User: A proline on a strand of my target, an FAD-binding FR-type domain-containing protein from Photobacterium, lies in the site where a nanobody is modelled.

Target: MERTITQSTTPFKFVSMEWLNAHTLSLKLQPERPYPYRAGQYLALPLPASQKSMPFSIASKPTLVEGQKGNDHAAIEIQIGGVLPNSDLALDIAQFRSHWLHQQSLFLGPAAGDAYFRETNNPITVIAGGSGFSYAKSVVLEALSQPDTSSITLYWGAKSLADLYEHEAMMALSKQHPQFEYVPVVESLSSKSKAKAGDATKLHQGKLLDIFFANTSLKEEQDIYLCGRYQMVQTAYQQIVAINPELANRVHSDALPPQSVREKNHV

Starting nanobody: QLQLVESGGGLVQAGGSLRLSCTASGSTIFMGWFRQGPGKEREFVASIDYGGRLTYYVDSVKGRFTISRDNAKNTLYLQMNSLKSEDTAVYYCAAMDDHPSGDYDHWGKGTRVTVSS

Backbone model:
């Protein structure tokens, strides 16, 4: 009897590889068959030279059409940060480039993660630290694609303006969509960075959560999406719930306990 | 401050089995095991996401080691079977702050495993 091994992988073709800053690569991949995911999910990327497989947020939004998936070949985007010269990760990226040159497919497993976008009419706030922006981009793009979108606010925090590697794209997106507010937050701002920022009067200097809590009312029902350092997520959640306990199940992050556990412990 | 505490290390004969545990003070989406053998650099062993759907193993342990987690107890496990002398190492539990950049930010102090022949 033949033994059946069930493995759920999808072949992808490379579309582009683009440096977003000195250490962050945008990788766009086109699935060769429908690849189901929800905005805010992640996948495991095989990294043979690094001898590991690592989770990366899918920074694009899904493009599933109503009731039909036909020949939808929309690319997905993965953002790979922390790429240092002569590192094992740099070798893995060179291997991806070789696969692209030789038209070889990359095989990826299914999407996972429970902090995906919730289809509500609520106001939406996304709070992202550093490369947590990949998650935030997916959620923001999905929220903007909804037919009845309330307000959408993105707080994106980093150490410096150079680390806000899609800052200009987010500024442009905010100008195109009146319902979308982009709030960039940096810990430090050099004279060179200020000269390159353009409209620097919209840039906040300070701690990400201080800016968020100073500018956001937590009285109304809303959905809040968090991605970043463990301590930032925990501090944000605890303070949000302390201000409004009714939001305990409206804060979404894969660094938080499941919703069912939060409901049991909620007062 | 996420805290990770390993246990279950010890002395075992080659061909034997051992189960490591790591109790975490909170929840994270990705956890893993690393090891550092005598005179070697720390190396990745296995990782698992919150739901247990995404697992990965370094080739030298595939088929012998199994990673799992019990989210109700915030506990990560590594079942090690068919142990070899090459598996002798200090084993570290690790967890990520955030999965998009793929770096482990929280580490335990380690538990020692010695495989005797």
């Amino acid at each position: 009897m033949e033994r059946t091994i069930t493995q759920s992988t999808t072949p992808f073709k490379f579309v582009s590889m683009e440096w977003l800053n000195a250490h962050t690569l945008s990788l766009k991949l086109q699935p060769e068959r429908p690849y189901p995911y929800r905005a805010g999910q992640y996948l495991a990327l095989p990294l043979p030279a690094s001898q590991k497989s690592m989770p990366f947020s899918i920074a694009s939004k899904p493009t599933l059409v109503e009731g039909q998936k036909g020949n939808d070949h929309a690319a997905i985007e993965i953002q790979i940060g922390g790429v240092l010269p002569n590192s094992d990760l740099a070798l893995d990226i060179a291997q991806f480039r070789s696969h692209w040159l030789h038209q070889q497919s990359l095989f990826l497993g299914p999407a996972a993660g429970d902090a995906y976008f919730r289809e509500t009419n609520n106001p939406i706030t996304v709070i992202a630290g550093g490369s947590g922006f990949s998650y935030a981009k997916s959620v923001v793009l999905e929220a903007l694609s909804q037919p009845d979108t309330s307000s959408i606010t993105l707080y994106w925090g980093a150490k410096s303006l150079a680390d806000l590697y899609e800052h200009e794209a987010m500024m442009a997106l905010s100008k195109q969509h009146p319902q979308f507010e982009y709030v960039p937050v940096v810990e430090s701002l050099s004279s060179k960075s200020k000269a390159k920022a353009g409209d620097a009067t919209k840039l906040h200097q300070g701690k990400l959560l201080d800016i968020f809590f100073a500018n956001t009312s937590l009285k109304e029902e809303q959905d809040i999406y968090l991605c970043g350092r463990y301590q930032m997520v925990q501090t944000a959640y605890q303070q949000i719930v302390a201000i409004n306990p009714e939001l305990a199940n409206r804060v979404h992050s894969d660094a938080l306990p499941p919703q069912s556990v939060r409901e049991k412990n909620h007062v | 401050q996420l805290q990770l505490v390993e246990s279950g290390g010890g002395l075992v004969q080659a061909g034997g089995s051992l189960r490591l545990s790591c109790t975490a003070s909170g929840s994270t989406i990705f956890m893993g095991w690393f090891r550092q053998g005598p005179g070697k650099e720390r190396e990745f062993v296995a990782s698992i996401d919150y739901g247990g759907r995404l697992t990965y193993y370094v080739d030298s342990v595939k088929g012998r080691f199994t990673i799992s987690r019990d989210n109700a107890k915030n506990t990560l496990y590594l079942q090690m079977n068919s142990l070899k002398s090459e598996d002798t190492a200090v084993y570290y539990c690790a967890a990520m702050d955030d999965h998009p950049s793929g770096d482990y930010d929280h580490w335990g102090k380690g538990t020692r495993v010695t495989v005797s022949s």

Reply: That is target Pro55, with numbering sequential along each chain rather than by an antibody scheme. All structures and outcomes here are computed and would need confirming by experiment.

User: Does the binder mutation Phe30Val undermine what the starting design does well?

Reply: Yes, it is predicted to. Binder Phe30 rests on target Pro55, and with valine the nanobody has no reliable placement. The short, branched side chain may not reach far enough.

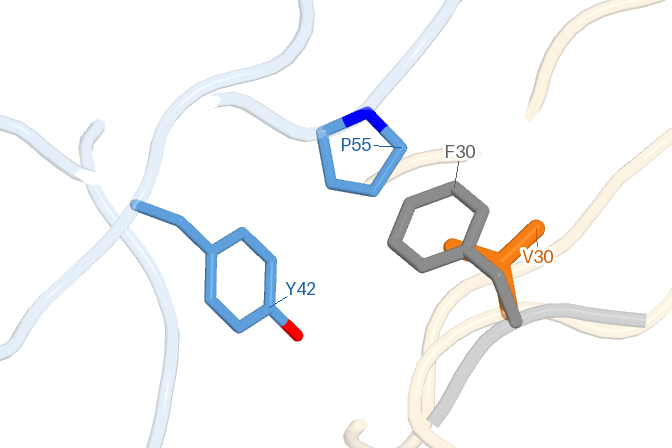
Phe30Val, with the old side chain gray, the new one orange, and target Tyr42 and Pro55 blue. Each close-up shows one of several predicted models, with close polar atoms joined by dashes; the discussion ignores those that don't recur across predictions.

User: How would you describe the impact of Pro100Phe?

Reply: Positive, by prediction, so this candidate becomes the parent for further mutations. The phenylalanine keeps proline's contacts with target Ser131 and Cys227 and trades Ser57 for Gly132, while binder His99 gains target Ser57 and Asp254. A larger ring or a freer backbone could be responsible.

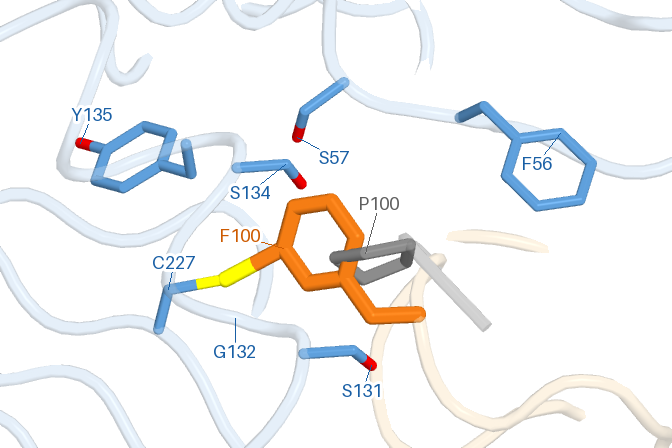
Pro100Phe among target Ser57, Ser131, Gly132 and Cys227.

User: Real talk, is His99Ile bad news?

Reply: Yes, predicted binding suffers. Isoleucine still lies against target Tyr42 and Pro55, but loses histidine's contact with Asp254 and its hydrogen bond to Ser57. A hydrocarbon side chain probably suits those polar partners poorly.

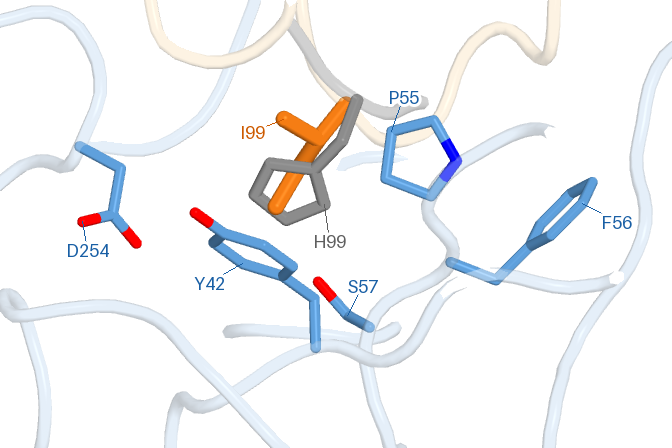
His99Ile beside target Tyr42, Pro55, Ser57 and Asp254.

User: Met96Leu with Phe100His: keep or toss?

Reply: Keep; modelled binding improves, and this is the new parent. Leu96 covers target Met54 and Pro55 as methionine does. His100 gives up packing on target Gly132 and Cys227 but hydrogen-bonds to Ser131 and, backbone to backbone, to Gly81. Binder Tyr56 and Gly102 also pick up target Lys52. The added polar contacts may help, though neither mutation can be credited alone.

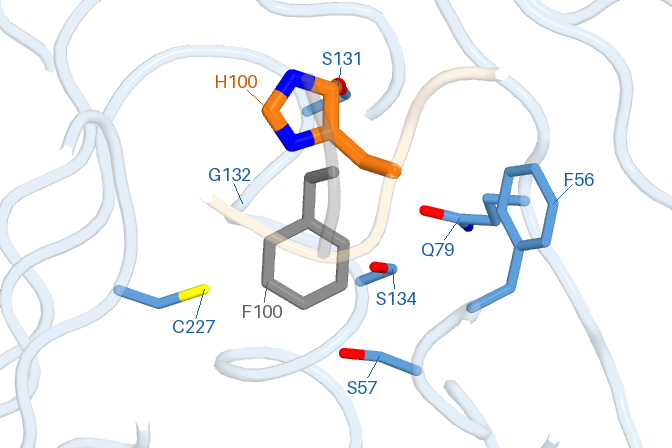
Phe100His near target Phe56, Ser131 and Cys227.

User: Any binding benefit from Asp97Glu?

Reply: None; it is a predicted liability. Glutamate keeps the salt bridge to target Arg229 and contact with Tyr230, but stops packing against Arg229. Binder Leu2, Ser27 and Arg53 lose target Tyr230, Pro257 and Pro110 respectively, suggesting that the extra length shifts the nanobody.

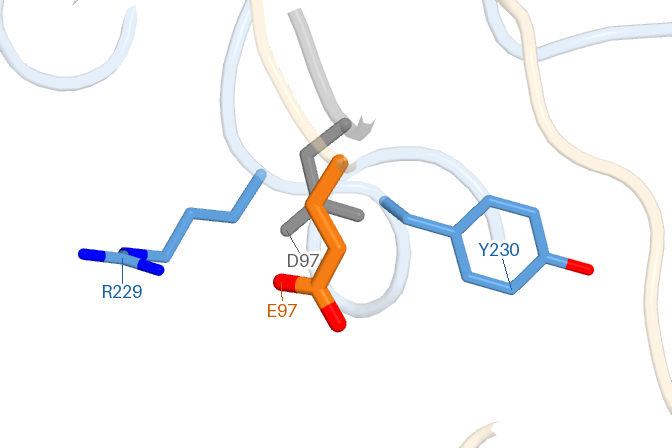
Asp97Glu beside target Arg229 and Tyr230.

User: Is His100Asp likely to hurt the interaction?

Reply: No, it is expected to stay about the same, and the parent keeps histidine. Aspartate retains the backbone bond to target Gly81 and replaces the Ser131 hydrogen bond with bonds to Ser57 and the Pro55 backbone. One polar network seems to substitute for another.

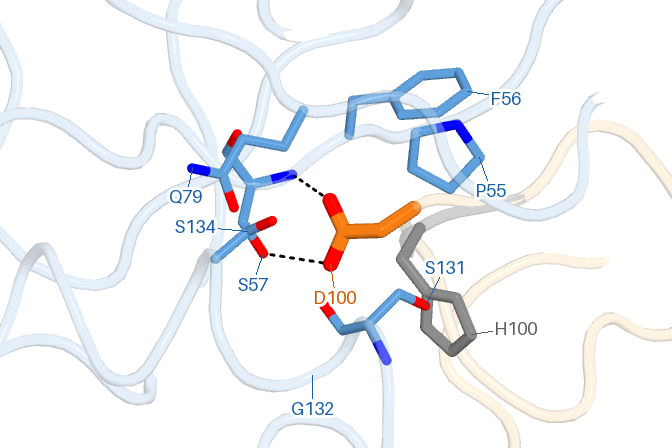
His100Asp among target Pro55, Phe56, Ser57 and Ser131.

User: Does His99Asn with Asp103Arg undermine the parent?

Reply: Yes, in the predictions it does. His99 touches target Tyr42 and Pro55 and hydrogen-bonds to Ser57 and Asp254, whereas asparagine keeps only Pro55. Asp103 forms a salt bridge with target Lys52, which the positively charged arginine merely grazes. Either loss could explain the decline.

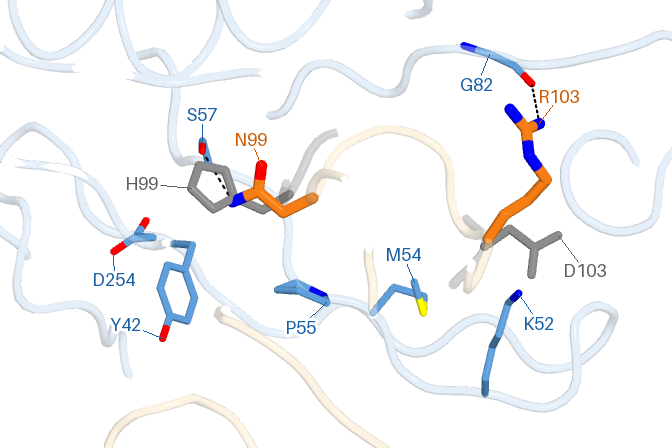
His99Asn and Asp103Arg with target Lys52, Pro55, Ser57 and Asp254.

User: What is the impact of Ser27Ile with Arg53Tyr?

Reply: Negative, according to the model. Isoleucine meets target Pro257 just as serine does. Tyrosine finds no lasting partner, giving up Arg53's contact with target Pro110 and backbone hydrogen bond to Gln7. That points toward position 53, but the mutations are not tested separately.

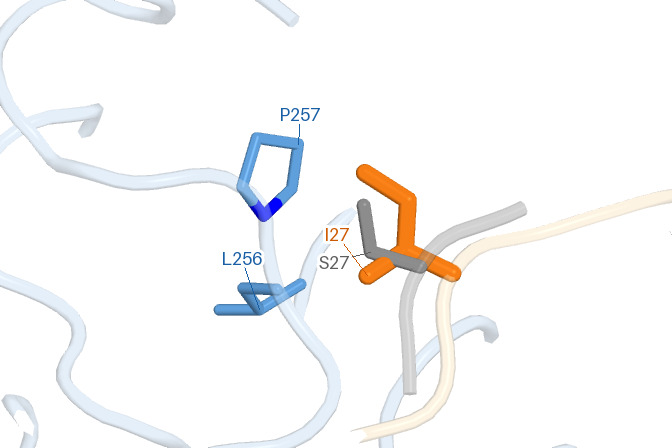
Ser27Ile beside target Leu256 and Pro257.

User: Is Phe30Val with Gly51Glu bad news?

Reply: Yes, predicted binding suffers badly. In the parent, Phe30 sits on target Pro55 and Gly51 has no stable target contact. This candidate cannot be placed with confidence, so there are no new contacts to explain the size of the drop.

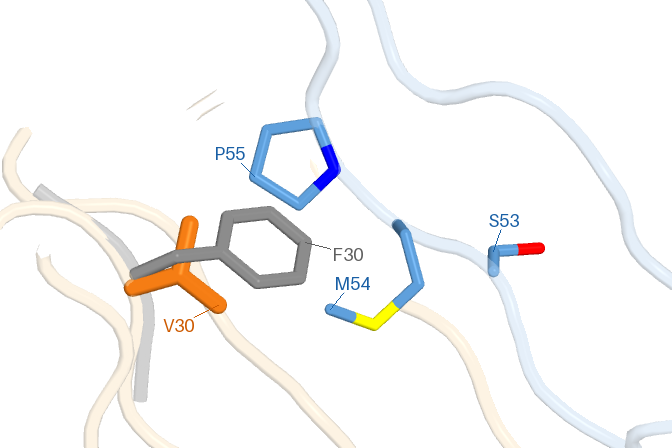
Phe30Val near target Ser53, Met54 and Pro55.

User: Gly51Asp alone: keep or toss?

Reply: Toss; computed binding worsens. Neither residue touches the target consistently, so direct contacts don't explain it. Elsewhere, binder Arg53 loses target Pro110 while binder Ile29 gains target Tyr42. Glycine may allow a loop shape that aspartate disturbs.

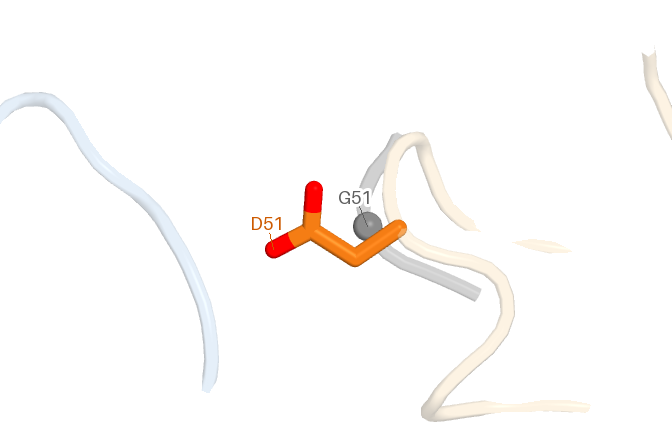
Gly51Asp, with no target residue close enough to draw.

User: Any benefit from Phe30Asp?

Reply: None; the model makes it a liability. Aspartate still touches target Pro55, but binder His99 loses a hydrogen bond to target Ser57 and binder Arg53 leaves target Pro110, despite gains elsewhere. A short, charged group may be costly against proline's nonpolar ring.

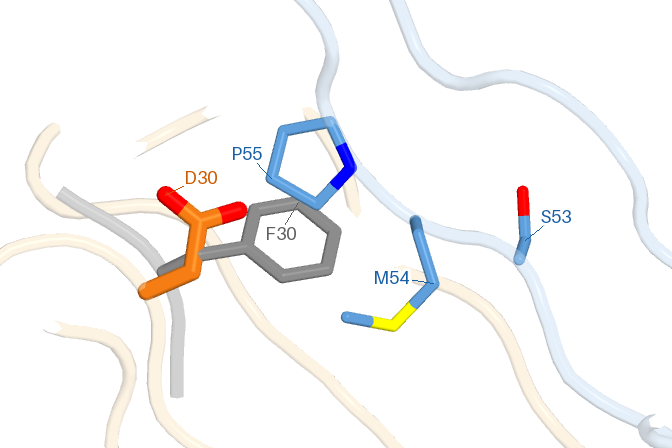
Phe30Asp near target Ser53, Met54 and Pro55.

User: Is Asp98Gly likely to hurt?

Reply: No, the predicted interaction hardly changes, and the parent stays. Both residues only brush target Gly228, so this side chain probably contributes little. Binder His100 loses its backbone bond to target Gly81 without evident cost.

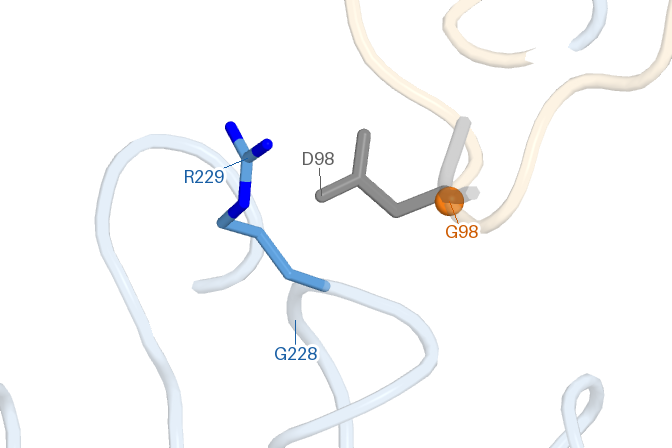
Asp98Gly beside target Gly228 and Arg229.

User: Does Gly102Trp undermine what the parent does well?

Reply: No, it is predicted to keep pace, though it is not carried forward. Tryptophan preserves glycine's backbone bond to target Lys52, leans on Lys52 and Leu89, and hydrogen-bonds to the Gly82 backbone. Binder His99 and His100 lose hydrogen bonds, however, which may cancel the gain.

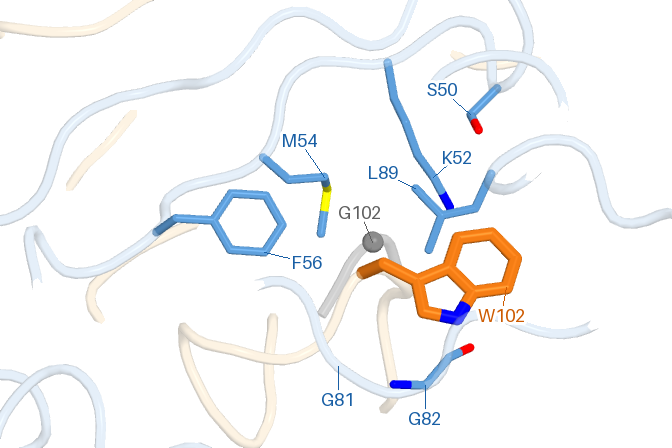
Gly102Trp among target Lys52, Gly82 and Leu89.

User: How would you describe the effect of His100Leu?

Reply: Negative, going by the prediction. Leucine sits against target Ser131 and Gly132 without histidine's hydrogen bonds to Ser131 and Gly81, and binder Gly102 loses its bond to target Lys52. Since aspartate holds level here, polar bonding seems more useful than hydrophobic packing alone.

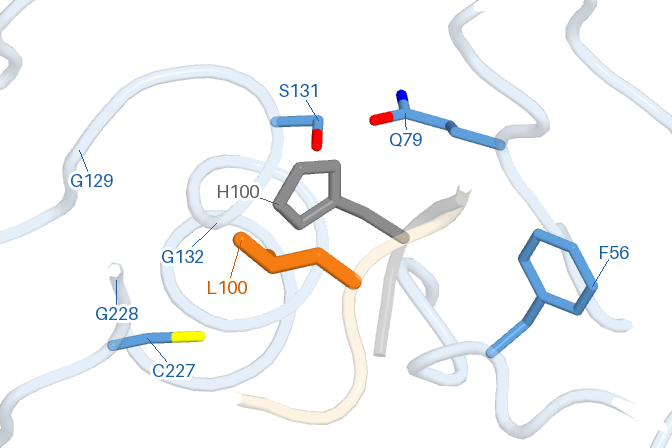
His100Leu near target Phe56, Ser131 and Gly132.

User: Real talk, is Phe30Gln bad news?

Reply: No, good news: predicted binding rises, making this the parent. Glutamine keeps the contact with target Pro55 and adds a hydrogen bond to the Ser53 backbone. Uncharged, and longer than valine or aspartate, it plausibly has the reach to do both. Binder Ile29 and His100 gain target Tyr42 and Phe56 respectively, although binder His99 loses bonds to target Ser57 and Asp254.

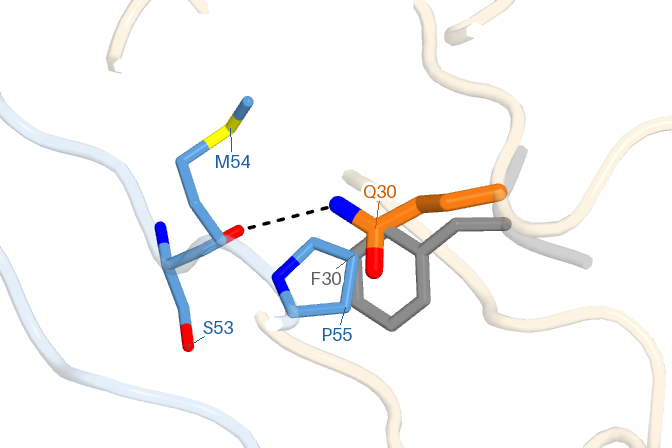
Phe30Gln near target Ser53, Met54 and Pro55.

User: His99Leu with His100Phe: keep or toss?

Reply: Toss; modelled binding worsens sharply. In the parent, His99 only skims target Cys227 and His100 rests on target Phe56, while this candidate has no dependable pose. Those modest contacts don't explain so large a fall, though removing both polar rings may unsettle the loop.

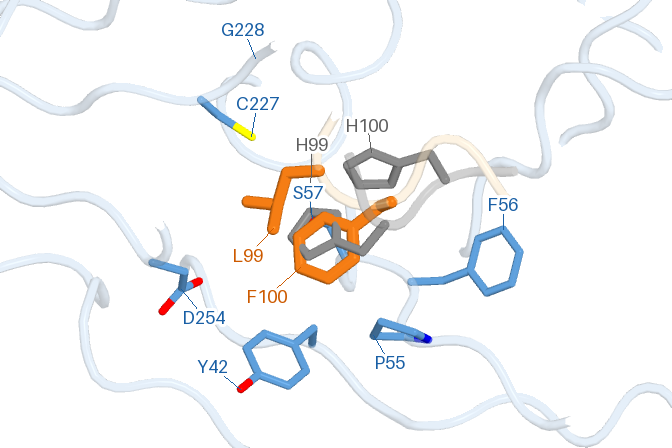
His99Leu and His100Phe among target Phe56, Ser57, Cys227 and Asp254.

User: Which design is best overall?

Reply: The one carrying Phe30Gln, Met96Leu and Pro100His. Its predicted binding is far better than the starting design's, with moderate confidence in the modelled interface.

Final nanobody: QLQLVESGGGLVQAGGSLRLSCTASGSTIQMGWFRQGPGKEREFVASIDYGGRLTYYVDSVKGRFTISRDNAKNTLYLQMNSLKSEDTAVYYCAALDDHHSGDYDHWGKGTRVTVSS

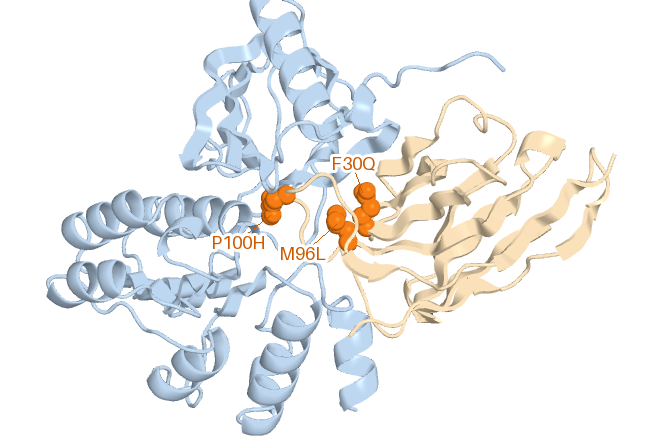
The whole final complex, with the target pale blue, the binder pale orange and the side chains that differ from the start as orange spheres.

User: What does this target want from a binder?

Reply: The predictions favor covering the target strand around Pro55. At binder position 30, they prefer a neutral side chain that can both pack and hydrogen-bond, with hydrophobic Leu96 against target Met54 and Pro55. They favor histidine at binder 99, although its final contacts are faint, and a polar residue such as histidine or aspartate at 100. Binder Asp97 supplies a short acid for target Arg229, and Gly51, Arg53 and Asp103 appear worth retaining, the latter two on evidence from paired mutations only.

Binder positions 98 and 102 tolerate the replacements tried, without gain. The predictions disfavor valine or aspartate at 30, an acid at 51, a longer acid at 97, and hydrophobic replacements for the histidines at 99 and 100.